Engineer: The target is a ferredoxin:thioredoxin reductase from unclassified Planctomycetota, possibly just one domain: MKEAIAGTDSKKRSLDLVEREVRERLEKWVAGTPYRFNPETSIVDTIIRGIAIRKIKAGDEYCPCRVLTGDVKKDARVVCPCVFSRAEIENDGICLCHLFVGPNYKG

The starting binder is an antibody Fv: VH: QVQLKESGPGLVQPSQTLSLTCTVSGFSPTNASDNWVRQATGRGLEWMGGVDYDGSEGYNSALKSRLTITRDTSKSQVFLKMHSLQSEDTATYYCARYSLNPPFLFLRMDAWGQGTTVTVSS VL: DIQMTQSPASLSASLGETVTIECRASEDLYRELAWYQQKPGKSPQLLIYNGSTLQTGVPSRFSGSGSGTQYSLKINSLQSEDVASYFCQHGLGTGYTFGGGTKLELK

In silico complex, binder last:
């Protein structure tokens, strides 16, 4: 009972709330930059869900594509947007996880 | 396309330090994590630890006190160093790589080496 | 640490049968679960990731399902080359844990 109902429904609603909070925070951040979310919405949705899961399980909005060390100071570098994002977008037009793109990105 | 190959001693003495090398060749995604996984004969798989693209290291808590994993990017090599070997450390040691392929960001170990067998005997 | 319980530990089945292997986690994996096949004397190979996505080159008779804490690997129409050990794995948080494995044999 709990696994089928509480595990899926309750956890899904909690995950949906955290996803919304993550998306809103990142929308505010990106609005202050010349960048934008990847126009491929399925990629954006997948990455934001991954960040939300990391917030629930690991305590902060960590990049879902990286191994966490368990050292809060080291792991702070990969809280989204990670310290690498601006340079990646400036050099490659898209960040490594594909969440953000530069103004000239064509898809 | 990516190839991994483990190398190191096949036989070591108890209490000694194990040193293994994983040599990575072929095309590789820019964001990848290299990991060590071991398997005692007739037993399951045990993740030992890994190092990601930027050098950050993660370890199995049961092994963390005696295990160090490092990488030399100039040689495309990943190293395992484990101290205080005992007979229960006898296993086949694999290196395995996961790569990031958006939108599939979840960890998956999609490339494995052939494994190297390490026997710890008195 | 997340505990992974895999069942059954061993399984005998006839060619053409459908078999199911179960993996149960101590907490929600948010579908971040992979399945591996290890044929005798060989390295593990990825079969399924993200709970249900087939790795390239894996036959469609393999399928994964589940959510929350319960996941299944199904092999339809068992073939002789499917004789192997099967492992589930999660990669959430700061570590990765394999299930104890299921050894599949032919009758």

Where does it sit?

Analyst: It covers the target's helix around T46 to A58, the P64 to G70 loop, and the region from F84 to H98. H: and L: mark the binder's heavy and light chains, target residues have no prefix, and numbering is sequential along each chain. All structures and outcomes here are model predictions, so experiments might disagree.

Engineer: The starting design is our parent sequence. What does L:D28->P do? That CDR-L1 aspartate only grazes K11 and K57.

Analyst: It is predicted to weaken binding. The mutant has no reliable placement, so its contacts are unknown. Proline may constrain the loop's backbone unfavorably.

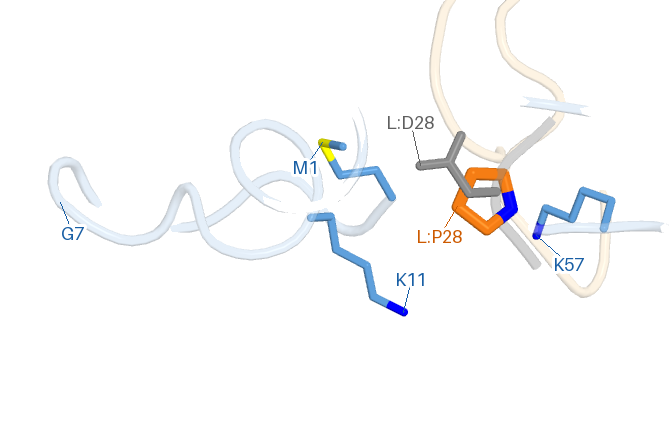
L:D28->P near target M1, G7, K11 and K57, with the old side chain gray, the new one orange and target residues blue. The close-ups each come from a single predicted structure, whose polar contacts are dashed; the text goes by what most predictions agree on, which may be fewer bonds.

Engineer: And L:D28->E, beside the same lysines?

Analyst: Predicted affinity is about the same, so the parent sequence stays. Glutamate makes a backbone hydrogen bond with K57 and keeps the negative charge, which probably suits these neighbors.

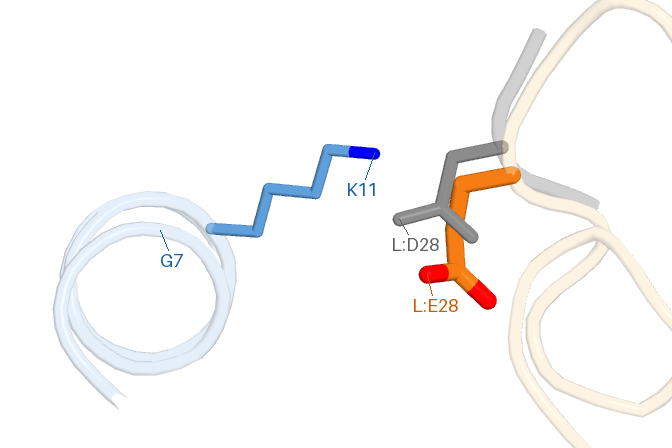
L:D28->E with target G7 and K11.

Engineer: L:Y30, in the same loop, rests against L15, I53 and K57. What about L:Y30->A?

Analyst: The modelled interface deteriorates sharply, and no dependable pose emerges. Alanine presumably cannot cover the greasy patch formed by L15, I53 and the stem of K57.

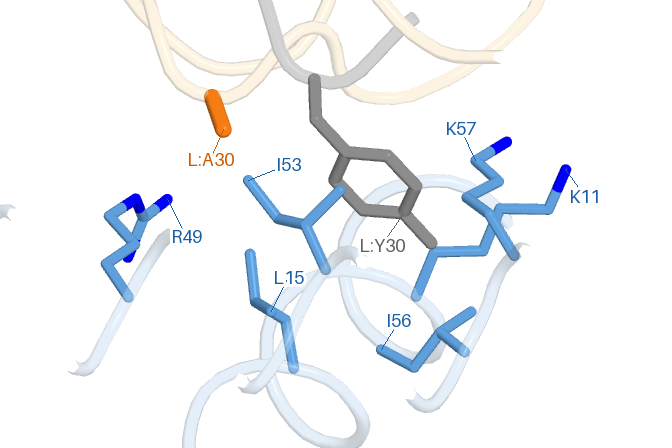
L:Y30->A amid target K11, L15, R49, I53, I56 and K57.

Engineer: H:E57, in CDR-H2, just brushes T69. How does H:E57->Q fare?

Analyst: It is predicted to be harmless but no help, and is not kept. Glutamine skims V67, L68 and T69, while L:L92 gains contact with R54. The charge here seems to matter little.

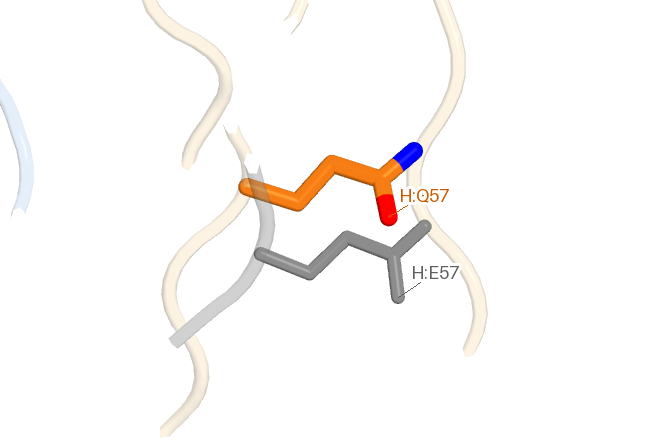
H:E57->Q, with no target residue close enough to draw.

Engineer: Suppose H:E57->L comes with L:Y30->S, altering both the light touch on T69 and the ring against L15, I53 and K57.

Analyst: Predicted affinity decreases greatly, and the placement is uncertain. Given the alanine result, losing the tyrosine could be enough to explain it, but the leucine's effect cannot be separated.

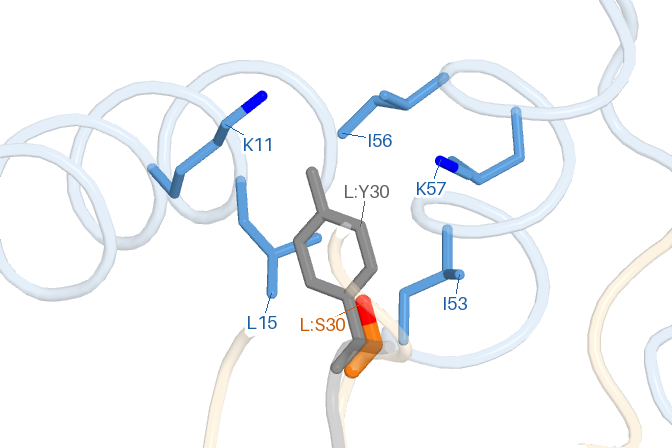
L:Y30->S laid onto the parent's pose, with target K11, L15, I53, I56 and K57.

Engineer: What if L:D28->R replaces the aspartate at the fringe of K11 and K57?

Analyst: That is predicted to be very harmful, again without a trustworthy pose. Repulsion between arginine and the lysines is plausible, and fits the tolerance for glutamate.

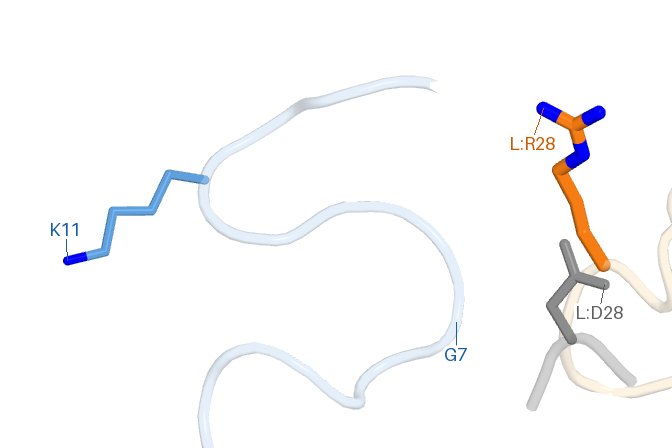
L:D28->R with target G7 and K11.

Engineer: Next are H:E57->A and H:F104->G together. The glutamate grazes T69, and the CDR-H3 phenylalanine has no consistent target contact.

Analyst: The modelled interface improves greatly, and this mutant becomes the parent sequence. Alanine lies lightly against V67 and T69, and glycine against I47 and C65. CDR-H3 rearranges its contacts: H:P103 leaves I43 for C97 and H98, H:P102 loses H98, and H:L105 trades I47 for G50. Removing a bulky ring and freeing the backbone may let the loop settle, though neither change can be credited alone.

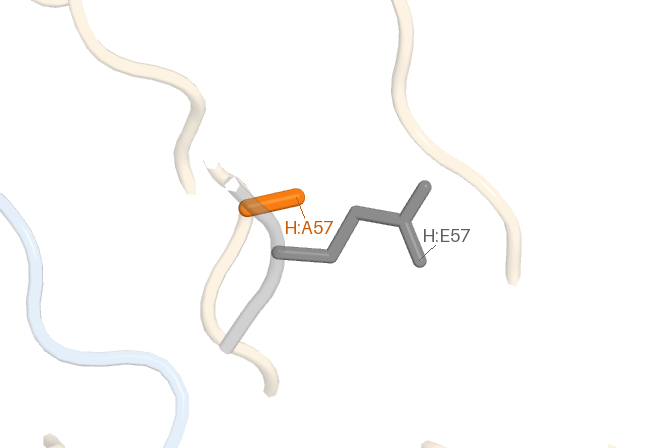
H:E57->A, with no target residue within drawing range.

Engineer: In this parent, H:L100 in CDR-H3 nestles against C65 and L96. What happens with H:L100->R?

Analyst: Predicted affinity decreases. Arginine keeps L96 but loses C65, H:P103 comes off C97, and H:D54 switches its salt bridge from R66 to R77. This nonpolar spot probably accommodates a long, charged side chain poorly.

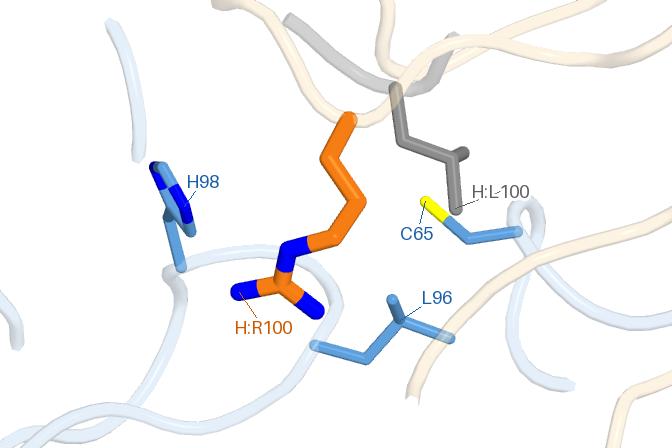
H:L100->R beside target C65, L96 and H98.

Engineer: H:D54, in CDR-H2, forms that R66 salt bridge and leans on F84. What about H:D54->R?

Analyst: Predicted binding hardly moves, so the aspartate stays. Arginine retains F84 but not the bridge. A new hydrogen bond from H:S56 to the V67 backbone, and contact between H:F106 and P64, may compensate.

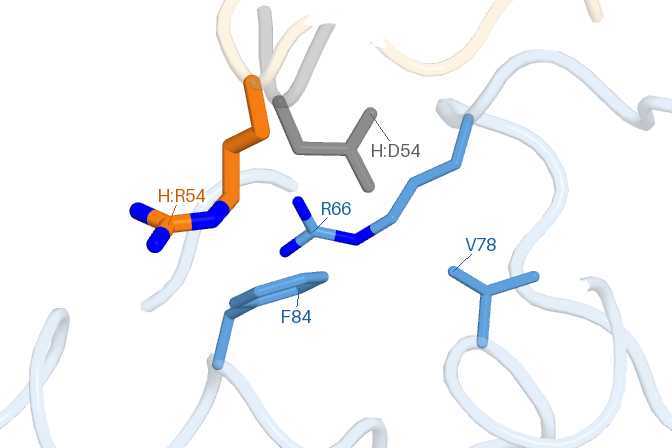
H:D54->R near target R66, V78 and F84.

Engineer: Now take H:L105->I with L:E27->M. The CDR-H3 leucine lies along T46, R49 and G50, and the CDR-L1 glutamate makes a salt bridge with K57.

Analyst: Together they are predicted to weaken binding. Isoleucine shifts to I47 and P64, methionine merely brushes K57, and L:D28 loses the backbone hydrogen bond it makes with K57 in this parent. A looser hold on that lysine may be responsible, but either change could contribute.

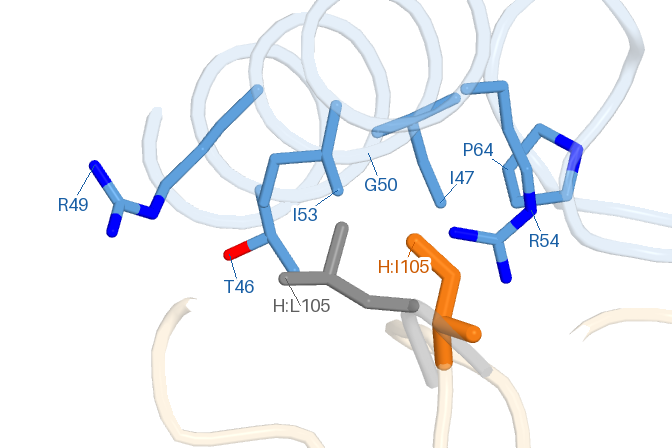
H:L105->I among target T46, I47, R49, G50, I53, R54 and P64.

Engineer: How about H:Y53->R with H:L105->V? The CDR-H2 tyrosine hydrogen-bonds to R66 and rests on R66 and L96, while the leucine meets T46, R49 and G50.

Analyst: The pair is predicted to be roughly neutral, and is not carried forward. Arginine holds only L96, and valine makes no lasting contact. The contacts don't explain why these losses cost so little.

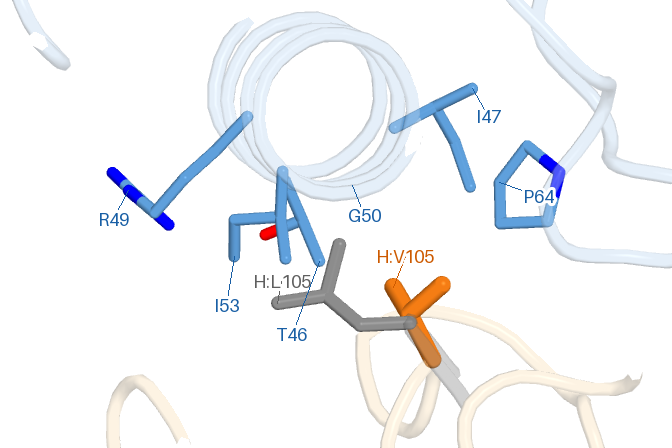
H:L105->V with target T46, I47, R49, G50, I53 and P64.

Engineer: Consider H:F106->Y plus L:D28->W. The CDR-H3 phenylalanine touches I53, and the aspartate has its backbone hydrogen bond with K57.

Analyst: The modelled interface is about as good as before, and the parent sequence stands. Tryptophan keeps that bond and reaches T8 and K11, but the new tyrosine only skims T46, and L:Y30 loses K57. Gains and losses may cancel. Position L:28 apparently has room for bulk and can do without a negative charge.

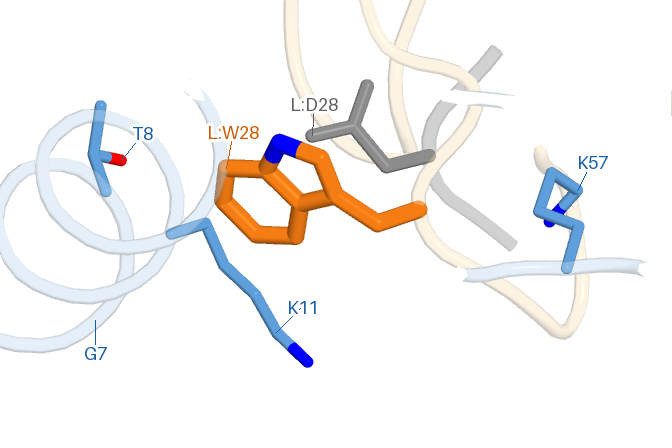
L:D28->W near target G7, T8, K11 and K57.

Engineer: L:Y30 covers L15, I53 and K57 in this parent, and has a backbone hydrogen bond with R49. What does L:Y30->R do?

Analyst: It is predicted to weaken binding severely. Arginine preserves L15, I53 and the R49 bond, but loses K57, as does L:D28. A flexible cation between R49 and K57 is probably a poor substitute for a flat ring.

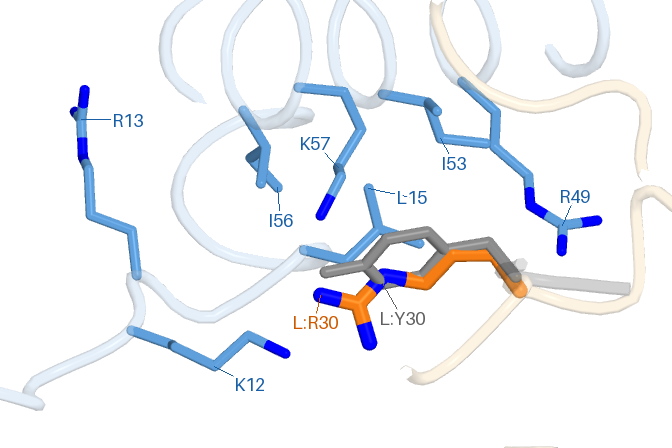
L:Y30->R amid target K12, R13, L15, R49, I53, I56 and K57.

Engineer: And the opposite charge on that patch, L:Y30->D?

Analyst: Predicted affinity decreases steeply here too. Aspartate forms a salt bridge with R49 and touches I53, but gives up L15 and K57, while L:E32 loses its own bridge to R49. Taken together, the changes here suggest that broad aromatic coverage matters more than charge pairing.

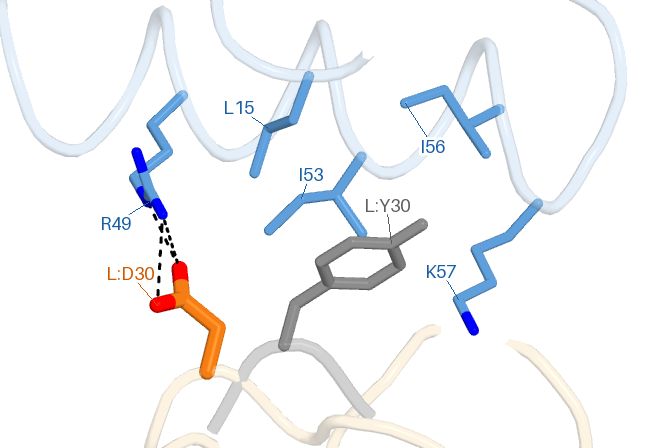
L:Y30->D with target L15, R49, I53, I56 and K57.

Engineer: In CDR-H1, H:N31 sits against L96. What comes of H:N31->M?

Analyst: Predicted affinity is essentially unchanged, so the change is dropped. Methionine makes only glancing contact with L96, so its extra hydrophobic surface seems to go unused.

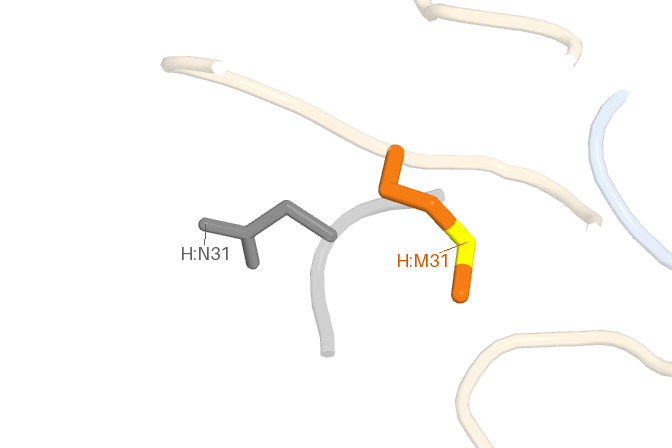
H:N31->M, with the old binder laid onto the new pose and no target residue close enough to draw.

Engineer: And H:N31->R, replacing the same asparagine beside L96?

Analyst: This is predicted to strengthen binding, and the mutant becomes the parent sequence. Arginine keeps L96 and forms salt bridges with E88 and D92. H:L107 also gains V67, although L:Y30 and L:E32 lose their polar links to R49. Since methionine offers length without predicted benefit, a positive charge reaching the acidic patch is the likely cause.

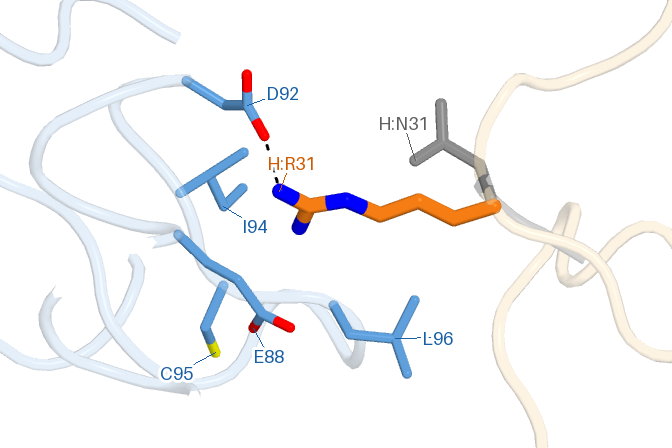
H:N31->R with target E88, D92, I94, C95 and L96.

Engineer: What about L:L92->V with L:G93->I in CDR-L3? The leucine leans on K57, and the glycine lightly touches R54, K57, A58 and L68.

Analyst: The modelled interface deteriorates. Valine contacts R54 instead of K57, and isoleucine meets A58. The heavy chain loses the H:D54 bridge to R66 and its leucine contacts with G50 and V67. Branched side chains may nudge the Fv out of position, but their individual effects are unresolved.

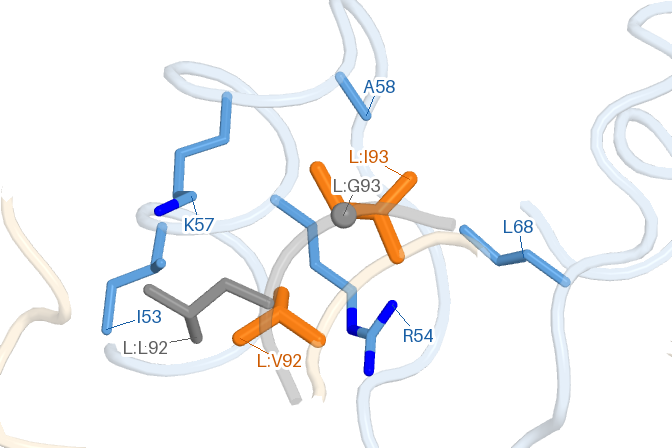
L:L92->V and L:G93->I beside target I53, R54, K57, A58 and L68.

Engineer: Which design comes out best overall?

Analyst: The one carrying H:N31->R, H:E57->A and H:F104->G. Its predicted binding is far stronger than the starting design's, with moderate confidence in the modelled interface.

Its sequence is: VH: QVQLKESGPGLVQPSQTLSLTCTVSGFSPTRASDNWVRQATGRGLEWMGGVDYDGSAGYNSALKSRLTITRDTSKSQVFLKMHSLQSEDTATYYCARYSLNPPGLFLRMDAWGQGTTVTVSS VL: DIQMTQSPASLSASLGETVTIECRASEDLYRELAWYQQKPGKSPQLLIYNGSTLQTGVPSRFSGSGSGTQYSLKINSLQSEDVASYFCQHGLGTGYTFGGGTKLELK

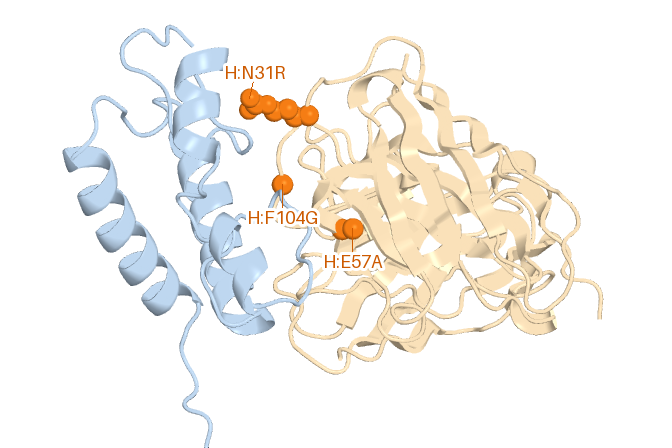
The final complex, with the target pale blue, the binder pale orange and side chains that differ from the start as orange spheres.

Engineer: So what does this target want from a binder?

Analyst: The predictions favor tyrosine at L:30 over L15, I53 and K57, leucine at H:100 against C65 and L96, and arginine at H:31 reaching E88 and D92. They also favor alanine at H:57 and glycine at H:104 as a pair, with H:P103 resting on C97 and H98. Around K57, they support keeping L:E27, L:L92 and L:G93, though that evidence comes only from paired changes. H:Y53 and H:D54 engage R66, but appear more replaceable, as does H:L105.

The predictions argue against small or charged residues at L:30, proline or arginine at L:28, arginine at H:100, and branched residues at L:92 and L:93 together. Charge seems to help most where it reaches an opposite charge while preserving the nonpolar contacts already there.